# Side-chain edits in a minibinder against a Campylobacter DUF3168 domain-containing protein

Target sequence (possibly a single domain of the protein): MKTLKDAYLALKKIVPNSIDISNASPQGGVYLLFKGLNQININVDLVSFIILIQAKSLNDDNFSALSLVDSIRREFIKHDFLLADTGDISAQFKGFNGMLYSYEMSVSFKIFRDDI

Starting binder, 72 residues: SERREEIVRTILEILAAGVQADGLDLDDVRERVRARIPVTDRDEREFVADLLMMGYNRAEDELERRERERAA

The site on the target comprised helical residues Ala10, Lys13, Ile14, Lys78, Asp80, Phe81, Leu82 and Thr86, strand residues Lys110 and Phe112, and loop residues Met1, Lys2, His79, Leu83, Ala84 and Asp85. All structures and binding changes were computed from predicted interfaces, and none was measured. Every edit was made in the binder, and each design was built on and compared with the best design so far, initially the starting binder, which the model could not place with confidence.

## Binder helices 2 and 3 and the target's helical face

Asp61→Gly, in helix 3, gave a predicted loss and was dropped. Neither version had a reliable binding pose, so no contact could account for the difference.

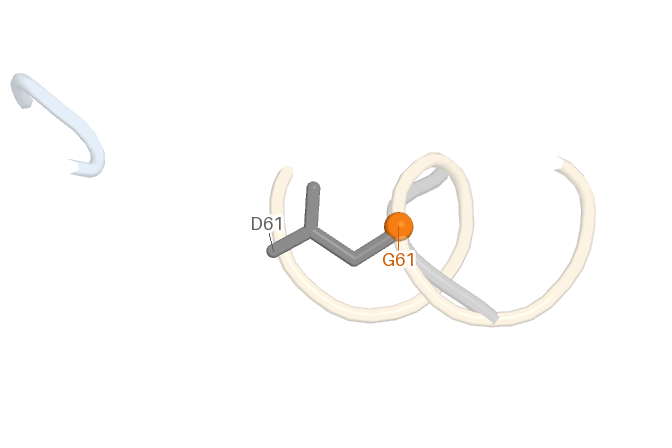
Asp61→Gly, with the old binder overlaid on the new pose and no target residue near enough to draw; close-ups show old side chains in gray, new ones in orange and target residues in blue. Here and below, any dashes link polar atoms that lie close in one sampled model; the discussion ignores those that don't recur across predictions.

With Arg30→Met, in helix 2, predicted binding was much stronger. A well-defined pose emerged in which the methionine lay against target Phe81 and Leu82. A flexible, nonpolar chain probably suited this hydrophobic patch better than arginine, whose charge is costly to bury. This became the best design so far.

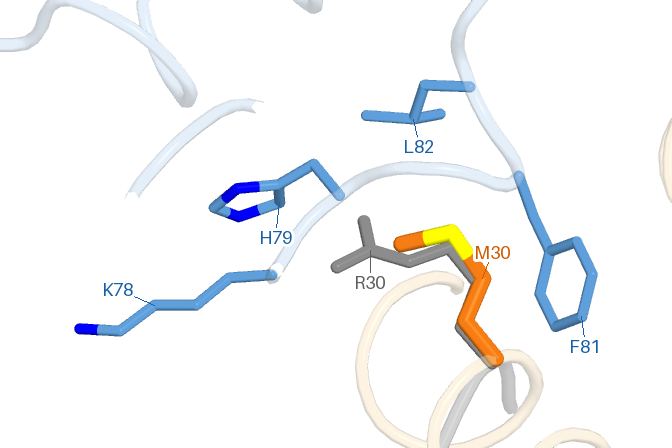
Arg30→Met beside target Lys78, His79, Phe81 and Leu82.

Combining Met30→Ile with Met54→Gly, in helix 3, sent computed binding sharply down. Isoleucine only grazed target Lys78, Phe81 and Leu82, while glycine gave up most of the packing that Met54 had made on target Phe112. A new hydrogen bond from binder Arg34 to the target Ile77 backbone did not compensate. Both shorter residues may have lacked reach, but their effects could not be separated. Both methionines were retained.

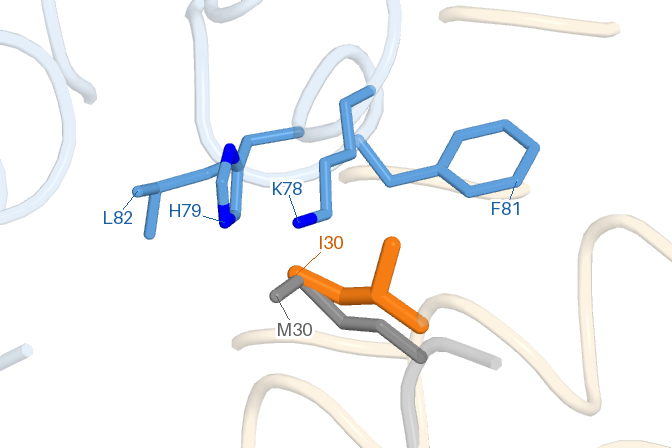
Met30→Ile with target Lys78, His79, Phe81 and Leu82.

Leu52→Phe, in helix 3, was disfavored by the calculation and was not kept. Both side chains rested on target Phe81. Binder Asp27 and Met30 gained contacts with target His79, and binder Arg34 bonded to the target Ile77 backbone, so the contacts left the loss unexplained. The rigid ring may have been awkward to accommodate.

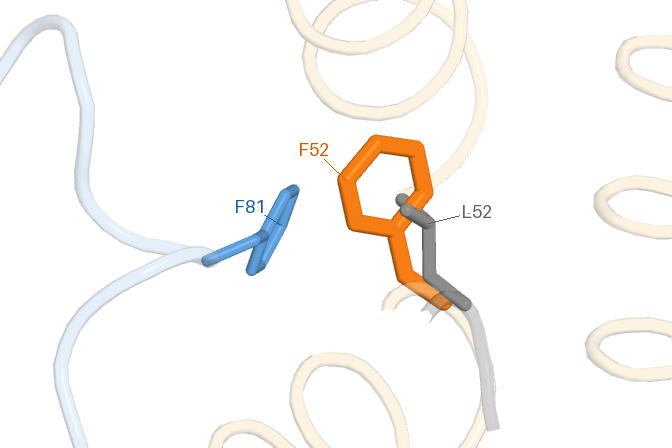
Leu52→Phe next to target Phe81.

The modelled interface improved with Asp27→Leu, in helix 2. Aspartate had formed a salt bridge with target Lys13, whereas leucine packed against that lysine and against target Ile14 and His79. Binder Asp25 took over the salt bridge, binder Glu31 hydrogen-bonded to His79, and binder Leu26 shifted from target Leu82 to Met1. The edit apparently added nonpolar contact without sacrificing the charge pairing, and it was carried forward.

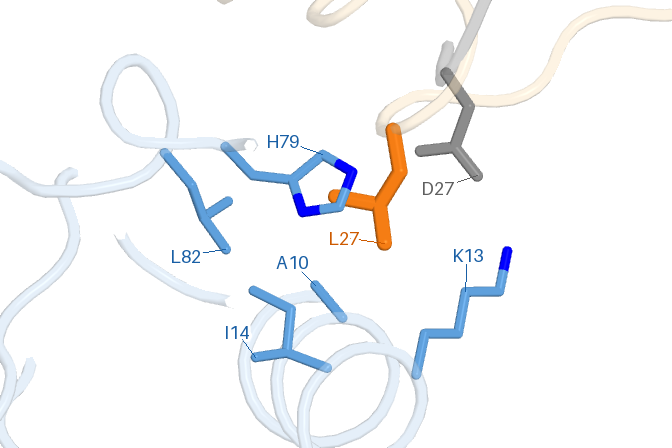
Asp27→Leu among target Ala10, Lys13, Ile14, His79 and Leu82.

## The target's N-terminus and the Lys110–Phe112 strand

Asn57→Val, in helix 3, produced a large predicted loss and was discarded. Valine still packed on target Met1 and Lys2, but could not reproduce the asparagine's hydrogen bonds to the backbone of target Met1 and Phe112. Binder Glu31 also lost its bond to target His79. Exposed backbone groups need polar partners, which likely explained the value of the amide.

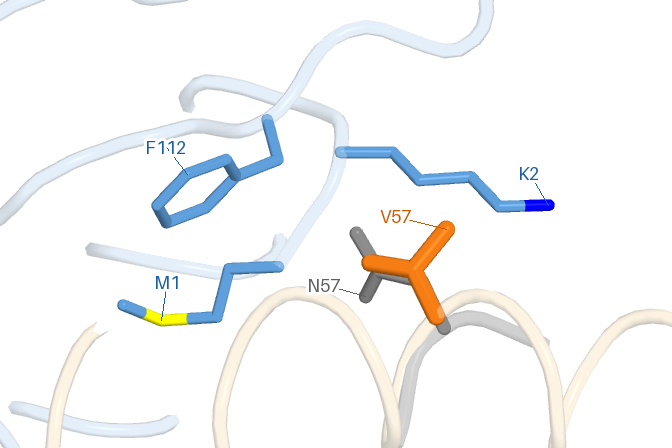
Asn57→Val with target Met1, Lys2 and Phe112.

Predicted binding was far weaker with Glu44→Gly and Met54→Gly, both in helix 3, and neither was kept. The pose became uncertain. Glu44 had made no consistent target contact, while Met54 had covered target Phe112. Lost packing may have mattered, as may glycine's tendency to destabilize helices, but Met54→Gly was never tested alone.

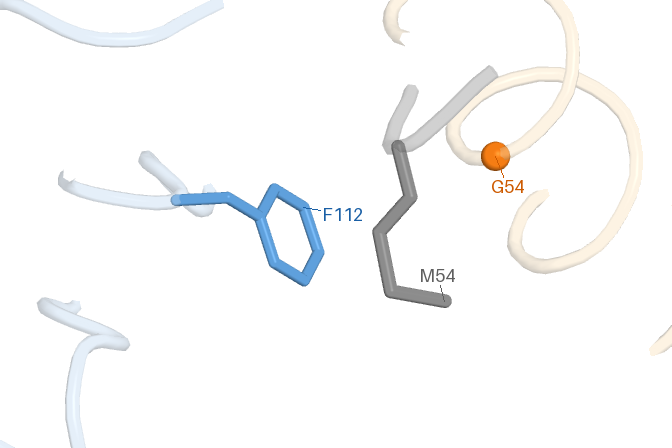
Met54→Gly near target Phe112.

The helix 3 pair Arg45→Lys and Asp50→Tyr was strongly disfavored by the calculation and set aside. Lysine preserved the arginine's hydrogen bond to the target Asp80 backbone and its packing on Phe81, but lost the bond to the Leu83 backbone and the contact with Thr86. Tyrosine stayed on target Phe112 without the aspartate's salt bridge to target Lys110, and binder Glu46 lost its bridge to that lysine too. Either set of missing polar contacts could have contributed.

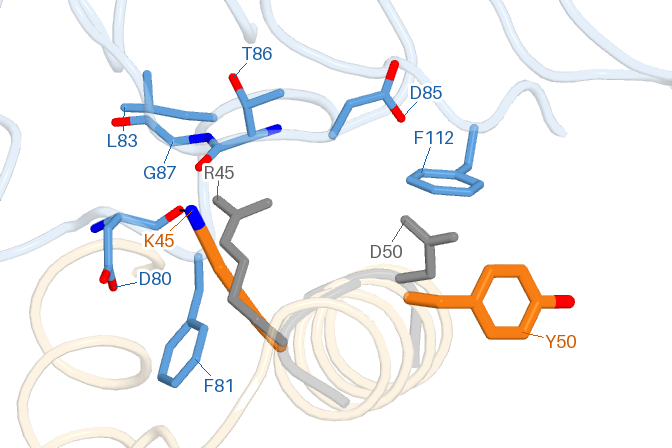
Arg45→Lys and Asp50→Tyr with target Asp80, Phe81, Leu83, Asp85, Thr86, Gly87 and Phe112.

## Around target Asp80 and Phe81

Computed binding fell steeply with Arg34→Tyr in helix 2 and Met53→Tyr in helix 3, and the pair was rejected. Arg34 had paired with target Asp80 while lying on Phe81, and Met53 had packed on target Met1 and Phe112. With the tyrosines, no dependable pose remained. Bulky rings may have fitted poorly where flexible chains had been.

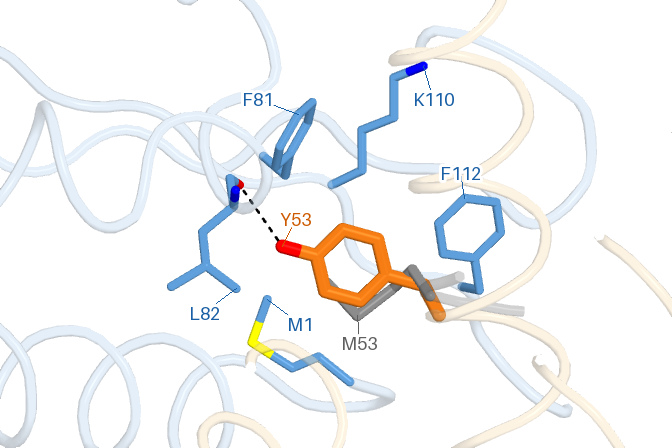
Met53→Tyr with target Met1, Phe81, Leu82, Lys110 and Phe112.

Arg34→Val alone brought a predicted loss, so arginine stayed. Valine maintained contact with target Phe81 but could not pair with Asp80. Binder Arg45 picked up a salt bridge to Asp80, and binder Met30 reached target His79, evidently without making up the difference. This suggested that position 34 benefited from a positive charge as well as packing.

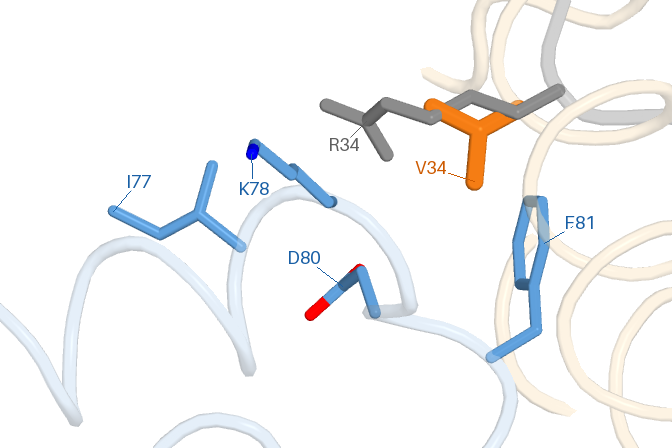
Arg34→Val beside target Ile77, Lys78, Asp80 and Phe81.

The modelled interface deteriorated greatly with Arg34→Leu and Leu52→Asn, and both were dropped. Leu34 likewise kept target Phe81 while ceding the Asp80 salt bridge to binder Arg45. Asn52 lost the light touch that leucine had made on Phe81. Binder Leu26 regained target Leu82, but binder Leu27 and Glu31 parted from target Ile14 and His79, respectively. The missing charge and the polar residue beside a hydrophobic patch were both plausible causes.

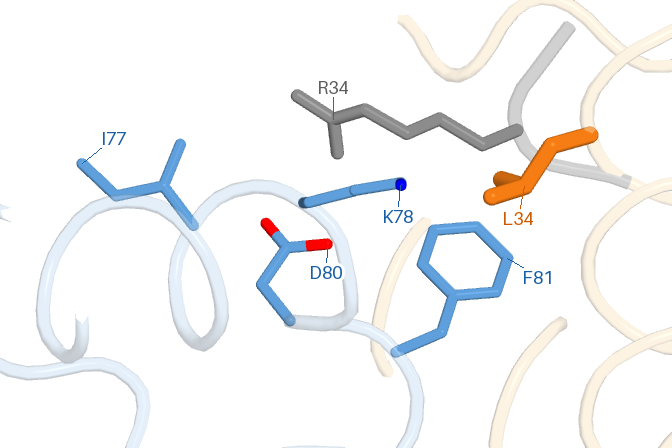
Arg34→Leu beside target Ile77, Lys78, Asp80 and Phe81.

## Peripheral positions and the polar rim

Arg9→Glu, in helix 1, left predicted binding essentially unchanged and was not adopted. Neither residue made lasting contact with the target, which probably explained why the charge reversal was tolerated.

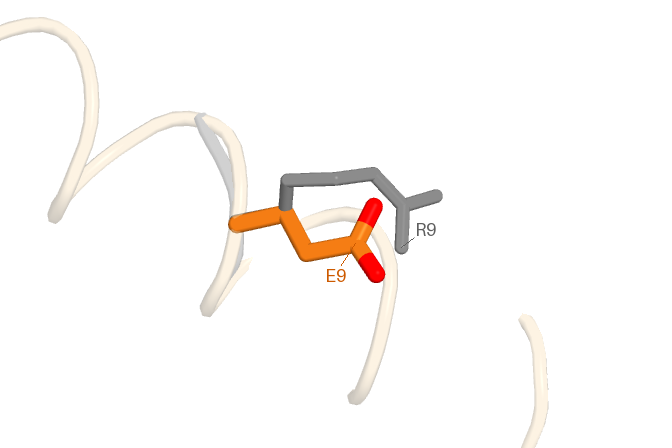
Arg9→Glu, with no target residue close enough to be drawn.

Arg34→Lys together with Arg45→His also made little difference to computed binding, and the arginines remained. Lys34 preserved the salt bridge to target Asp80 and the packing on Phe81, adding a hydrogen bond to the Ile77 backbone. His45 lost the bond to the target Leu83 backbone, but kept the one to Asp80 and packed on Asp80, Phe81 and Thr86. The pair seemed to conserve most of the original chemistry, although opposing effects could have cancelled.

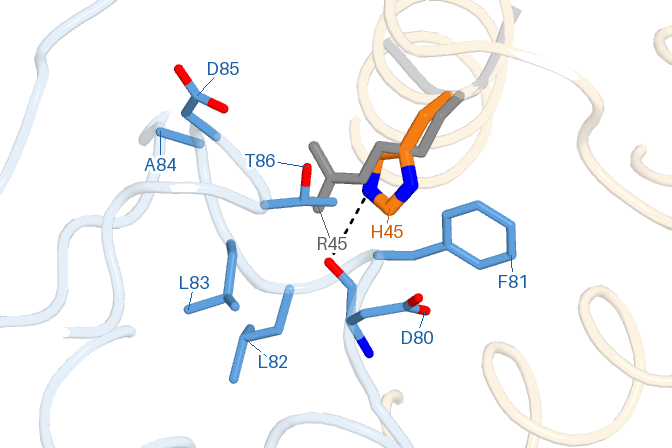
Arg45→His with target Asp80, Phe81, Leu82, Leu83, Ala84, Asp85 and Thr86.

Asp61→Asn was about neutral in the calculation and was not retained. Aspartate had formed a salt bridge with target Lys2 while sitting near the like charge of target Asp114; asparagine hydrogen-bonded to both. Binder Glu60 gained a bridge to Lys2, and binder Glu31 lost its bond to target His79. These exchanges appeared to balance.

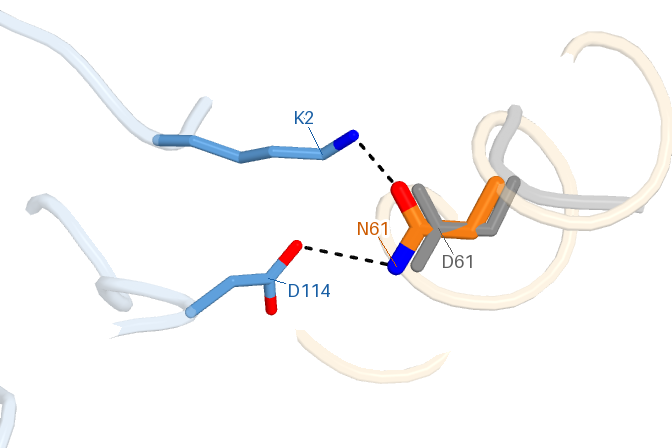
Asp61→Asn with target Lys2 and Asp114.

## Along binder helix 3

Arg42→Glu with Leu52→Ile yielded a predicted gain and became the best design so far. Position 42 traded a salt bridge with target Asp85 for a hydrogen bond to Thr86, leaving like charges close together. Isoleucine packed on target Phe81, which leucine had only brushed. Binder Arg45 and Met53 added packing on target Asp80 and Leu82, respectively, while binder Leu27 and Glu31 lost contacts with target His79. Closer packing may have outweighed the repulsion, but neither edit was isolated.

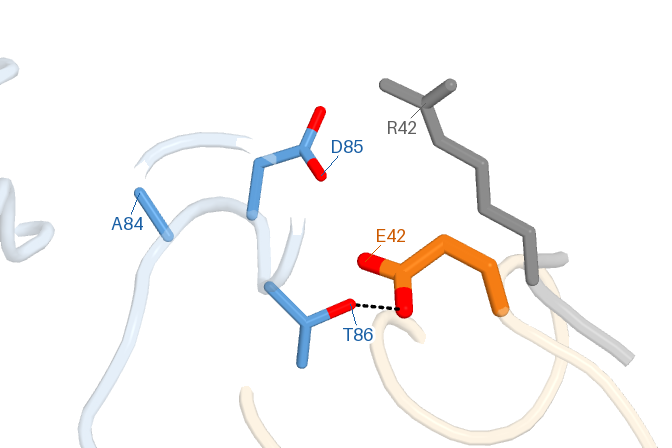
Arg42→Glu near target Ala84, Asp85 and Thr86.

Computed binding went up with Val39→Glu, Glu46→Lys and Met53→Gln, and all three were carried forward. Glu39, in a loop, gave up the valine's contact with target Phe81. Position 46 switched its salt bridge from target Lys110 to Asp85, perhaps offsetting the nearby charge of binder Glu42, which now also packed on target Thr86. Gln53 lost target Leu82 but still packed on Met1 and Phe112, adding hydrogen bonds to the backbone of Met1 and Lys110. The new polar contacts offered a plausible explanation, though the gain belonged to the set.

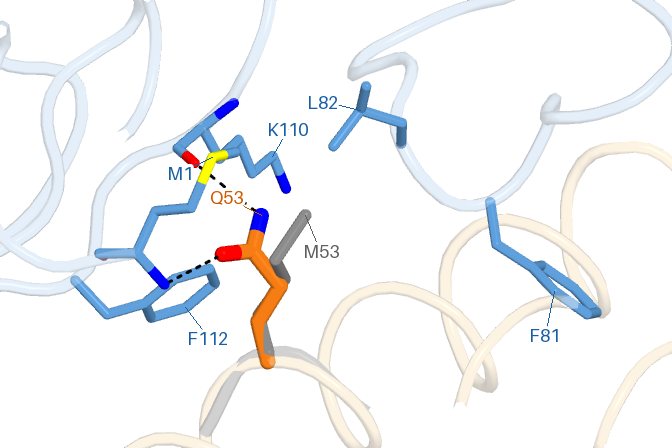
Met53→Gln with target Met1, Phe81, Leu82, Lys110 and Phe112.

Arg34→Met with Gln53→Glu caused a large predicted loss and was rejected. The model could no longer settle on a pose. Methionine lacked the charge that had paired with target Asp80, and glutamate, unlike glutamine, could not donate hydrogen bonds to backbone carbonyls around target Met1 and Lys110. Either change could have been responsible.

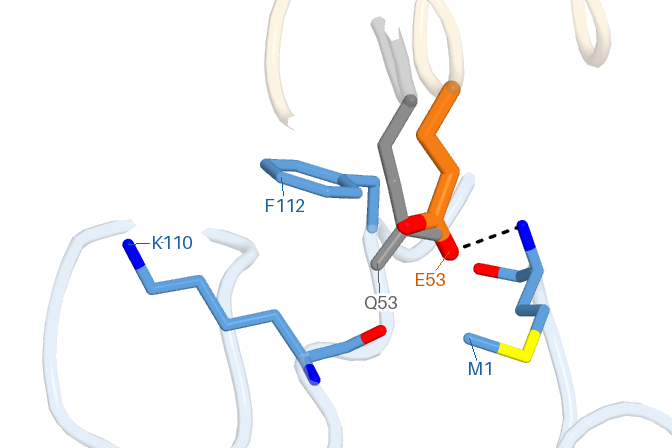
Gln53→Glu with target Met1, Lys110 and Phe112.

## What the predictions favored at this site

The best design overall carried Asp27→Leu, Arg30→Met, Val39→Glu, Arg42→Glu, Glu46→Lys, Leu52→Ile and Met53→Gln. Its interface was modelled with confidence, and its predicted binding was far stronger than that of the starting binder.

Final sequence: SERREEIVRTILEILAAGVQADGLDLLDVMERVRARIPETDEDERKFVADLIQMGYNRAEDELERRERERAA

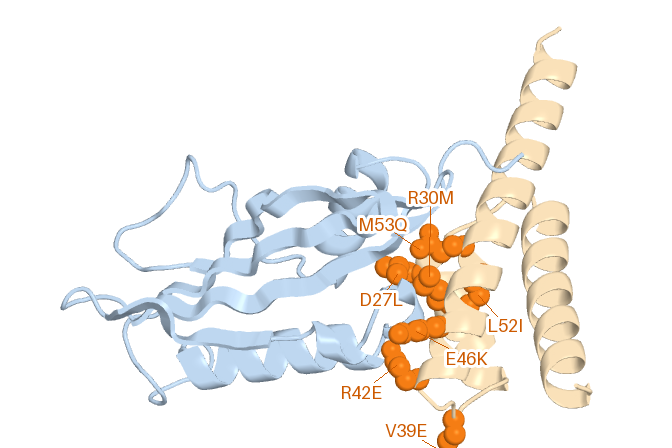
The final complex, with the target in pale blue, the binder in pale orange and side chains that differ from the start as orange spheres.

The predictions favored nonpolar cover for target Phe81 and Leu82, most clearly from binder Met30, with Val33, Val48, Ala49 and Ile52 also surrounding Phe81. Binder Leu27 extended the packing to target Lys13, and binder Met54 covered target Phe112.

Around this core, the calculation favored a long, positive side chain at binder position 34, facing target Asp80. It also favored hydrogen-bond donors for the target backbone: binder Asn57 and, on evidence from combined edits, Gln53 and Arg45. Salt bridges lined the rim, joining binder Asp25, Lys46, Asp50 and Asp61 to target Lys13, Asp85, Lys110 and Lys2, respectively.

The predictions argued against arginine at binder position 30, uncharged residues at 34, phenylalanine at 52 and valine at 57. Glycine at 54, tyrosine at 50 or 53, asparagine at 52 and glutamate at 53 also warranted caution, although each was disfavored only in combination with another edit.